Engineer: What is the target, and where does the binder sit?

Analyst: It is holo-[acyl-carrier-protein] synthase, or possibly one domain of it, from an unclassified Zixibacteria bacterium. A 93-residue minibinder covers a site made of helices, a strand and loops. Every structure and binding outcome here is computed, not measured.

Engineer: The target sequence is: MNLGLGVDIVSVPRIRKALKNNKFKNKIFTPREISYCQKRKNPEIYFAARFAAKEAVKKALAGKLKKIDWKEVEVAHNRDSSPKINLDSKVKKKLKNPKILITLSHTHEFAVAVAYLIKT

The starting binder is: MADAPRYSLTPEGRAELEARFRRYLSDLGDVSPEIIDRFWSEIKARFSSDKPIDPDITADDLRNAFEDAYIYYEIYGDIELGVDYLERFLFSR

Here is the predicted structure of the unmutated complex.
Amino acid sequence: MNLGLGVDIVSVPRIRKALKNNKFKNKIFTPREISYCQKRKNPEIYFAARFAAKEAVKKALAGKLKKIDWKEVEVAHNRDSSPKINLDSKVKKKLKNPKILITLSHTHEFAVAVAYLIKT
Amino acid sequence: MADAPRYSLTPEGRAELEARFRRYLSDLGDVSPEIIDRFWSEIKARFSSDKPIDPDITADDLRNAFEDAYIYYEIYGDIELGVDYLERFLFSR
């Protein structure tokens, strides 16, 4: 059984500033993530949570892959609205279809994500 | 004819890396020249003539790594995080 754990905390104000640059936004977030976040009342909080989630997942996978691009880790939702992670197909193949659990939390100032890797 | 390394730490190679760093970060947008100068100063302090740059690094890899290093600084407010990331990228196998 292969396990991995990652955590990340991100400043919402710093994300808000970075989001003014469309190159940053499009480099980091998938079109589905952008669409979801921009529909929220305070989009910067949802973007910050996704950035933290991507980093937490990358940390949980550290030592298993040399590099994981930001958009190769996509935050989505289950039917019950809880967050889940979609991995790019090449990443999934290389890691032999890993299962990743994710949980998110935030304030107006910070977003935090915890990722837990369970090999299936 | 001898093949030139793609990127090197000779004086000429360091000058090329600096020119690329400044160009790529300027192209990223909304990056002040003052921050670019400071960032490069910190990276330059990490160079060693005894460590070769990974010869398999492509131009696209280098651009992405420079951009990612700046993003780590921008999001976490710690220039050392970006510099540490870039050092590992340049000298890892």

What touches what?

Analyst: The binder's third helix lays I71, Y72, I75 and Y76 against a patch including target V10, I15, F24, F51 and W70. Binder acids pair with target K27, K66 and K67, while the end of the first helix meets target N21 and K23. Each mutant is compared with the current lead, initially this design.

Engineer: What happens to binding when the binder carries L28->M and I71->V?

Analyst: It is predicted to stay level. M28 keeps the backbone hydrogen bond to target N21. The smaller V71 still rests against target F24, K27 and F51 and adds target I28, so the patch seems to tolerate it. The lead is unchanged.

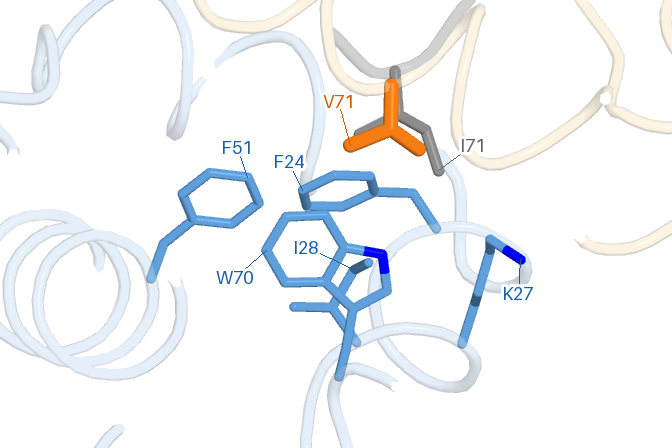
I71->V beside target F24, K27, I28 and F51, with the old side chain gray, the new one orange and target residues blue. Dashes in these pictures mark polar contacts in a single prediction; the discussion ignores those that don't recur across predictions.

Engineer: What do Y72->K and G77->Y do?

Analyst: They sharply weaken predicted binding. Y72 hydrogen-bonds to target E55 and lies against target W70, while G77 only grazes target R14. The mutant cannot be placed reliably, so its contacts offer no explanation.

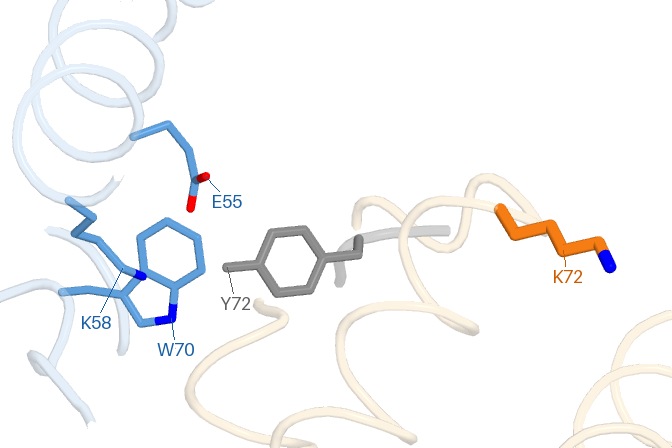
Y72->K, overlaid on the earlier design's pose, near target E55, K58 and W70.

Engineer: Briefly: Y72->E, I75->V and R93->K?

Analyst: They impair modelled binding. E72 replaces a hydrogen-bonding ring with a negative charge beside target E55, probably causing repulsion. The shorter V75 keeps target I15, F24 and F51 but loses V10. Binder position 93 has no lasting contact either way.

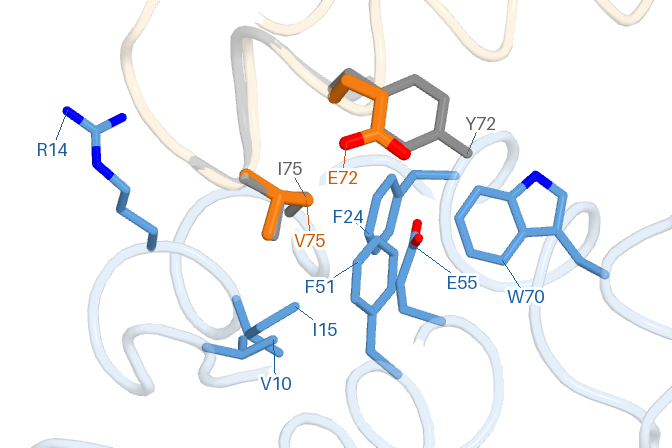
I75->V and Y72->E among target V10, I15, F24, F51, E55 and W70.

Engineer: Do Y85->D and R93->N make a better or a worse binder?

Analyst: Neither; the prediction is comparable. Y85 only brushes target K67, and neither new residue holds a contact, so there seems little to lose. Binder F89 picks up target K66 and K67.

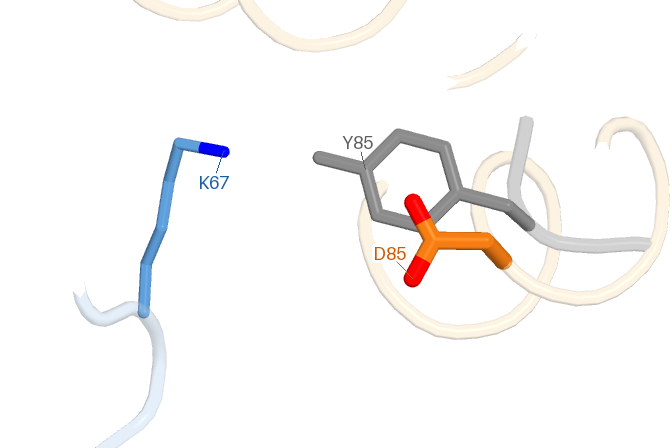
Y85->D near target K67.

Engineer: What happens with D30->E, Y76->L and R93->E?

Analyst: Binding probably deteriorates. Y76 hydrogen-bonds to target D8 and covers V10 and F51. Leucine, lacking both ring and hydroxyl, merely skims target R14. That is the likeliest cause, since binder positions 30 and 93 have little or no contact before or after.

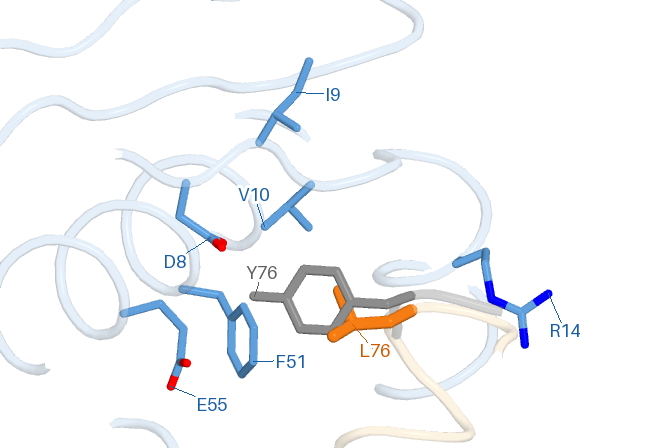
Y76->L near target D8, V10, R14 and F51.

Engineer: What do P5->Y, E74->M and R88->W do?

Analyst: They strengthen predicted binding, and all three carry forward in the new lead. R88 has no stable contact, whereas W88 lies against target K66, plausibly because a broad ring suits lysine's carbon chain and avoids charge repulsion. Binder D56, D61 and F89 gain contacts with that lysine loop too. M74 keeps the backbone bond to target R14 but loses the packing on A18, and Y5 stays clear. No single swap can take the credit.

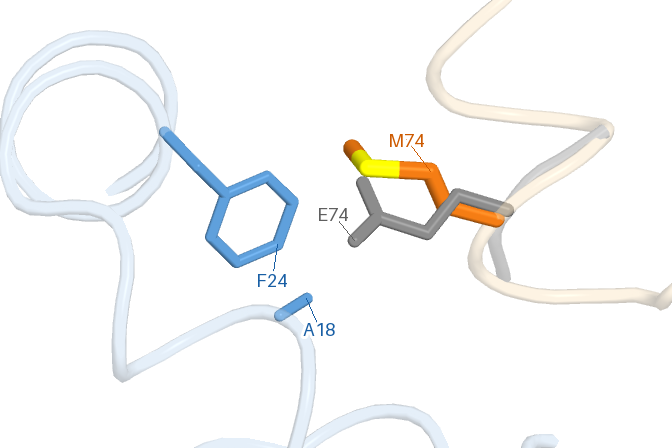
E74->M beside target A18 and F24.

Engineer: Briefly: D61->Y, Y76->E and G77->Q?

Analyst: They badly impair computed binding. Y61 still touches target K67 but cannot form the aspartate's salt bridge. E76 trades the tyrosine's contacts with target D8, V10 and F51 for a backbone bond to R14. Q77 now leans on target R14, which apparently does not compensate.

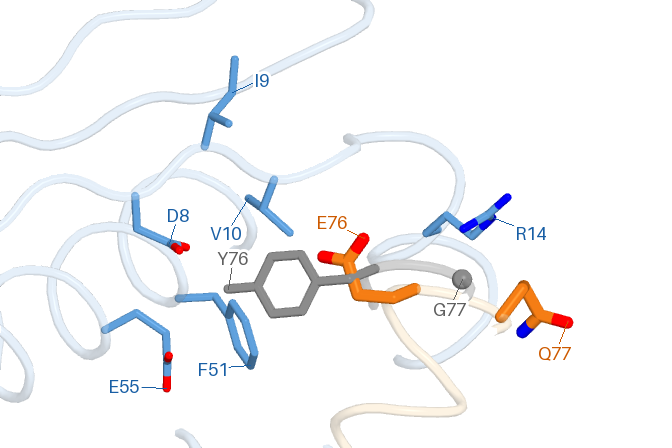
Y76->E and G77->Q near target D8, V10, R14 and F51.

Engineer: Is the binder better or worse with D68->E and S92->N?

Analyst: Worse, by prediction. D68 forms a salt bridge with target K27 and a hydrogen bond with W70. The longer glutamate loses both, though it still touches W70; it pairs with target K67 instead and sits near the like-charged D69. Reach may matter as much as charge here. N92 also drops a backbone bond to target K66.

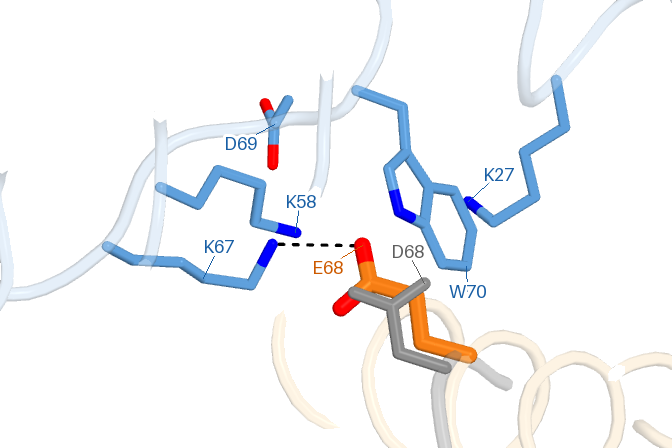
D68->E among target K27, K67, D69 and W70.

Engineer: What happens when it carries D27->E and D56->N?

Analyst: Binding probably stays level, so the lead stands. Binder position 27 bonds to target K23 through the backbone, which glutamate preserves. N56 loses a backbone bond to target K67, suggesting that this bond is dispensable.

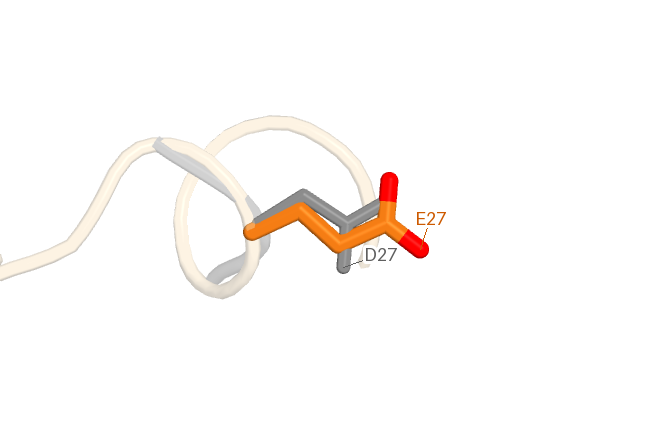
D27->E, with no target residue close enough to draw.

Engineer: What do R20->I, G82->A and W88->F do?

Analyst: They greatly weaken modelled binding. The smaller F88 hardly reaches target K66, and backbone bonds to target N21 and K67 disappear. Binder positions 20 and 82 have no steady contact before or after. They might alter the binder's own fold, but the contacts don't explain so large a drop.

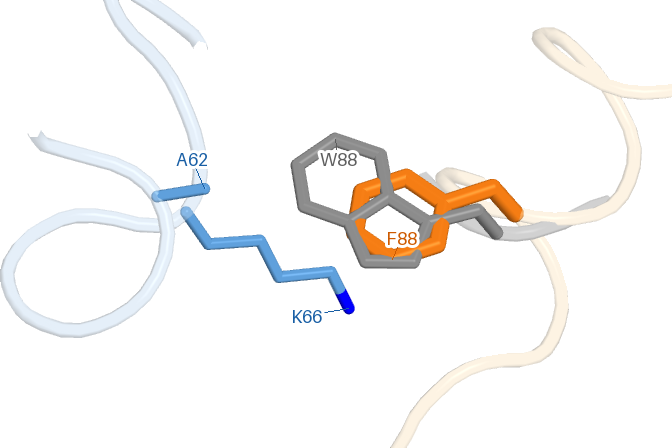
W88->F near target A62 and K66.

Engineer: Briefly: D54->E, D68->M and M74->W?

Analyst: They impair predicted binding. E54 loses the salt bridge to target K66. M68 still touches target W70 but gives up the hydrogen bond to it and the salt bridge to K27. W74 adds packing against target A18, N21 and F24, yet the extra coverage doesn't rescue the combination.

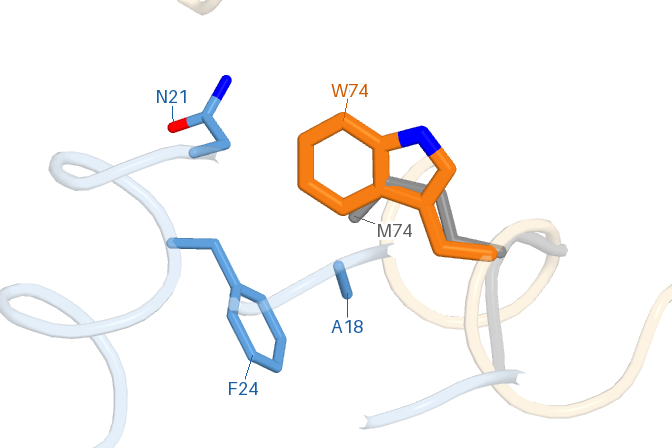
M74->W beside target A18, N21 and F24.

Engineer: Do L28->D and F89->Y make it better or worse?

Analyst: Worse, in the model. D28 gains a salt bridge with target K23, but the backbone bonds from binder positions 27, 28 and 29 to target K23 and N21 all go. Y89 keeps the phenylalanine's contacts with target K66 and K67, so suspicion falls on the aspartate.

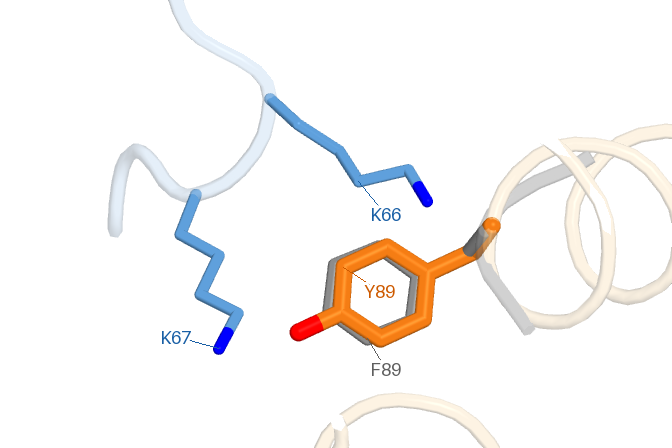
F89->Y beside target K66 and K67.

Engineer: What happens with L28->F and S92->K?

Analyst: Binding probably improves, and this mutant becomes the current lead, keeping both swaps. F28 retains the backbone bond to target N21 and spreads its ring across K23, F24 and K27, a plausible source of the gain. K92 loses its backbone bond to target K66, while binder W88 acquires one. Binder G29 and D54 release target N21 and K66, respectively.

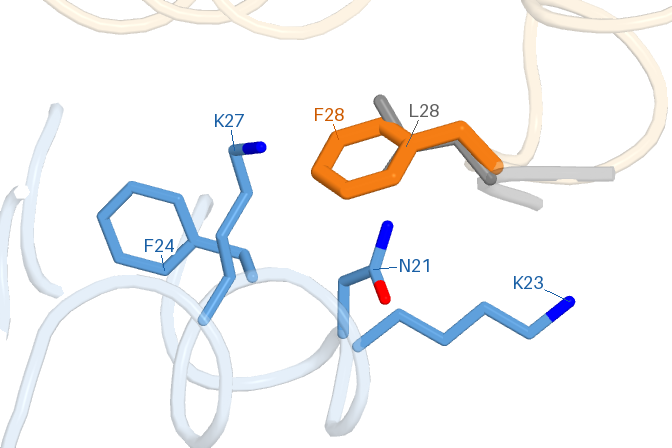
L28->F among target N21, K23, F24 and K27.

Engineer: What do I57->E and Y72->R do?

Analyst: They weaken computed binding. R72 forms a salt bridge with target E55, but loses the ring's packing on W70 and brings positive charge near K58. Pairing with the acid seems a poor substitute for tyrosine. E57 also loses a faint contact with target K67.

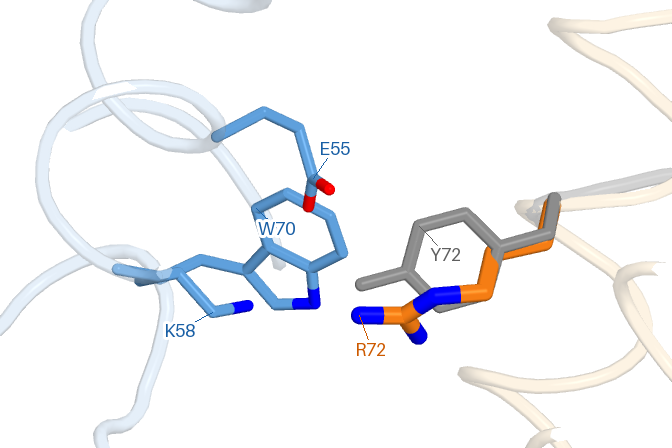
Y72->R among target E55, K58 and W70.

Engineer: Briefly: A2->S, A4->G and R93->N?

Analyst: No predicted effect. All three sit at the binder's ends, with no persistent target contact before or after.

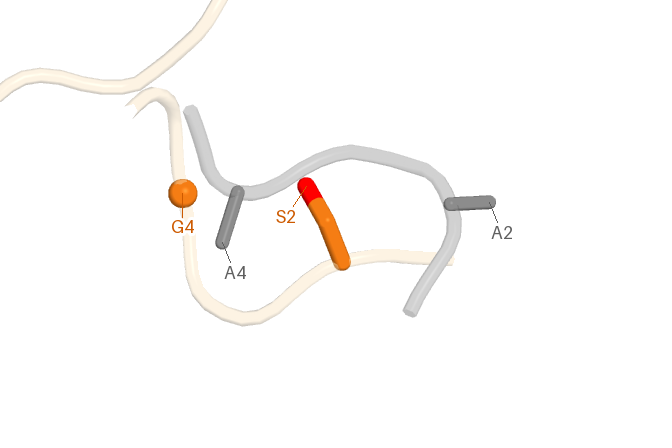
A2->S and A4->G, with no target residue near enough to show.

Engineer: Do F89->R and R93->N give a better or a worse binder?

Analyst: Neither; modelled binding stays comparable, and the lead holds. R89 lies against target K67 as the phenylalanine does, despite their like charges. Binder D56 and D61 lose contacts with that lysine, so this edge appears forgiving. N93 remains out of contact.

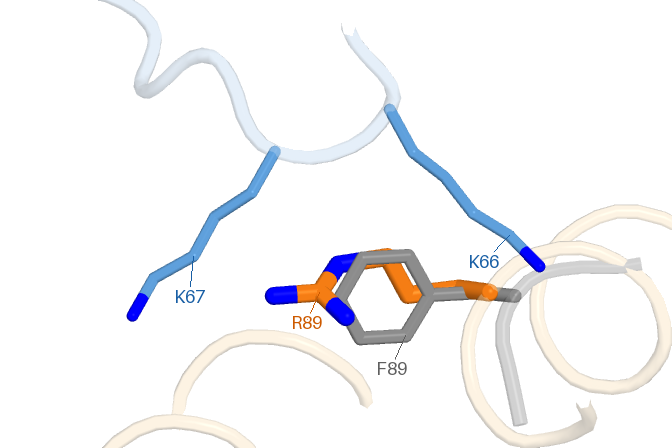
F89->R beside target K66 and K67.

Engineer: What happens with Y76->I and G77->L?

Analyst: Binding probably deteriorates severely. Isoleucine cannot supply the tyrosine's hydrogen bond to target D8, and leucine adds bulk where glycine just brushes target R14. Either might matter, but there is no trustworthy pose from which to read new contacts.

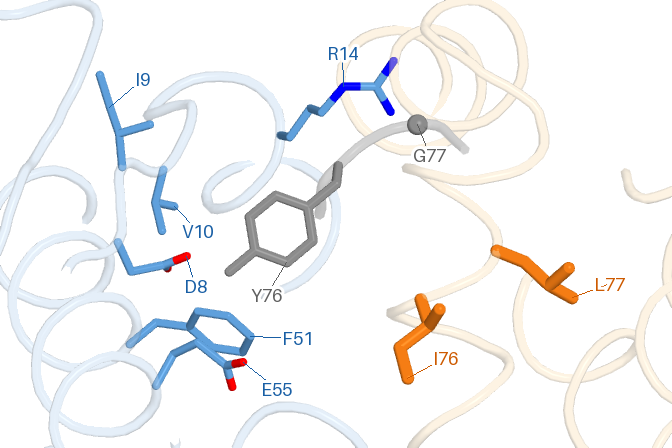
Y76->I and G77->L, overlaid on the earlier design's pose, near target D8, V10, R14 and F51.

Engineer: What do D27->T and M74->F do?

Analyst: They weaken predicted binding. Both positions keep their backbone bonds, to target K23 and R14 respectively. In the current lead, M74 nestles against target A18 and F24, whereas F74 touches K17 and A18 and leaves F24. A flexible chain may fit better than a ring, though the threonine removes a negative charge near target K23 and could share the blame.

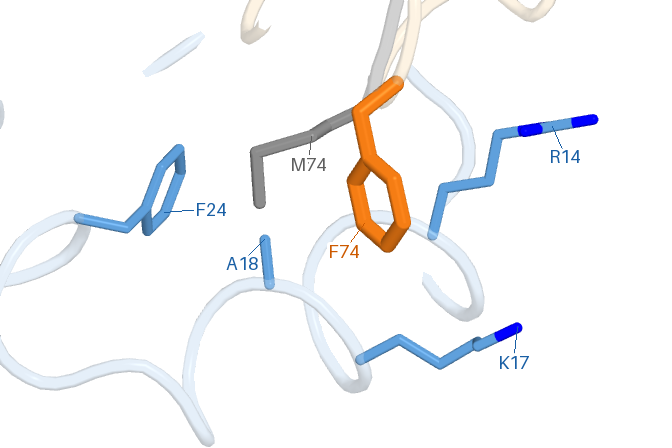
M74->F among target R14, K17, A18 and F24.

Engineer: Briefly: Y72->K and I75->Y?

Analyst: They heavily impair modelled binding. K72 pairs with target E55 but no longer covers W70. Y75 keeps target I15 and F51 while exchanging V10 and F24 for A18 and I28, perhaps because it is too large for the isoleucine's place.

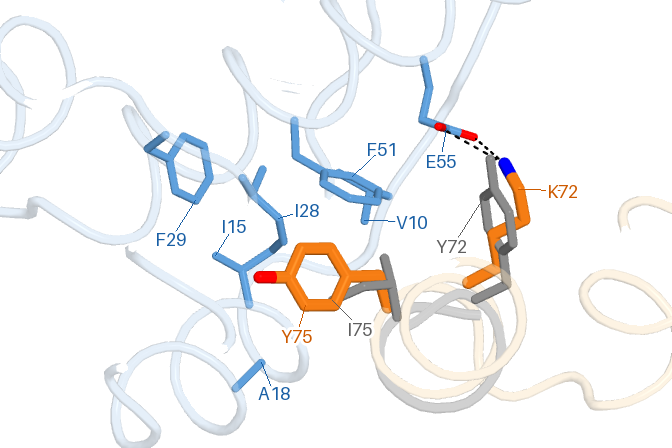
I75->Y and Y72->K among target V10, I15, A18, I28, F51 and E55.

Engineer: Which design is best overall?

Analyst: The one combining P5->Y, E74->M and R88->W with L28->F and S92->K. It is predicted to bind far better than the start, with a confidently modelled interface.

Its sequence is: MADAYRYSLTPEGRAELEARFRRYLSDFGDVSPEIIDRFWSEIKARFSSDKPIDPDITADDLRNAFEDAYIYYMIYGDIELGVDYLEWFLFKR

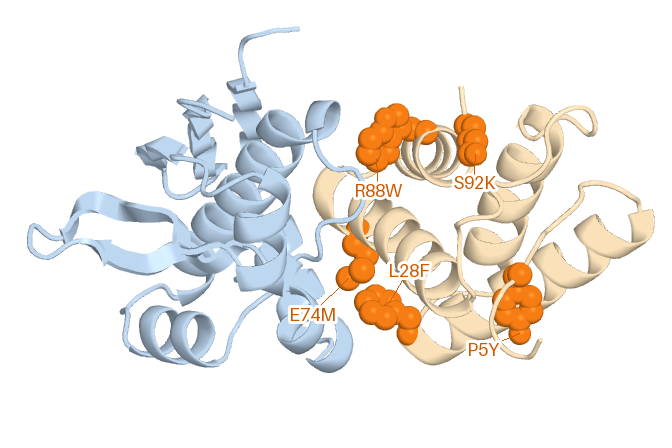
The whole final complex, with the target pale blue, the binder pale orange and side chains that differ from the start as orange spheres.

Engineer: So what does this target want from a binder?

Analyst: The predictions favor a nonpolar helix face with a few well-placed polar groups. Binder position 71 takes isoleucine or valine, and 75 suits isoleucine, against target F24 and F51. Tyrosines at 72 and 76 combine ring packing with hydrogen bonds to target E55 and D8. Aspartate at 68 reaches target K27 and W70, with binder N64 and E67 also holding K27 and D61 pairing with target K67. Around this core, the favored design has phenylalanine at 28 over target K23, F24 and K27, methionine at 74 by target A18, and tryptophan at 88 on target K66. The binder's ends and positions 85 and 89 appear tolerant.

The predictions disfavor charge at 72, losing the tyrosine at 76, resizing 75, replacing the aspartate at 68, an acid at 28, rings at 74, a smaller ring at 88 and bulk in place of G77. These swaps all come in combinations, so the individual preferences are inferences, best supported where they recur, as at 72 and 76.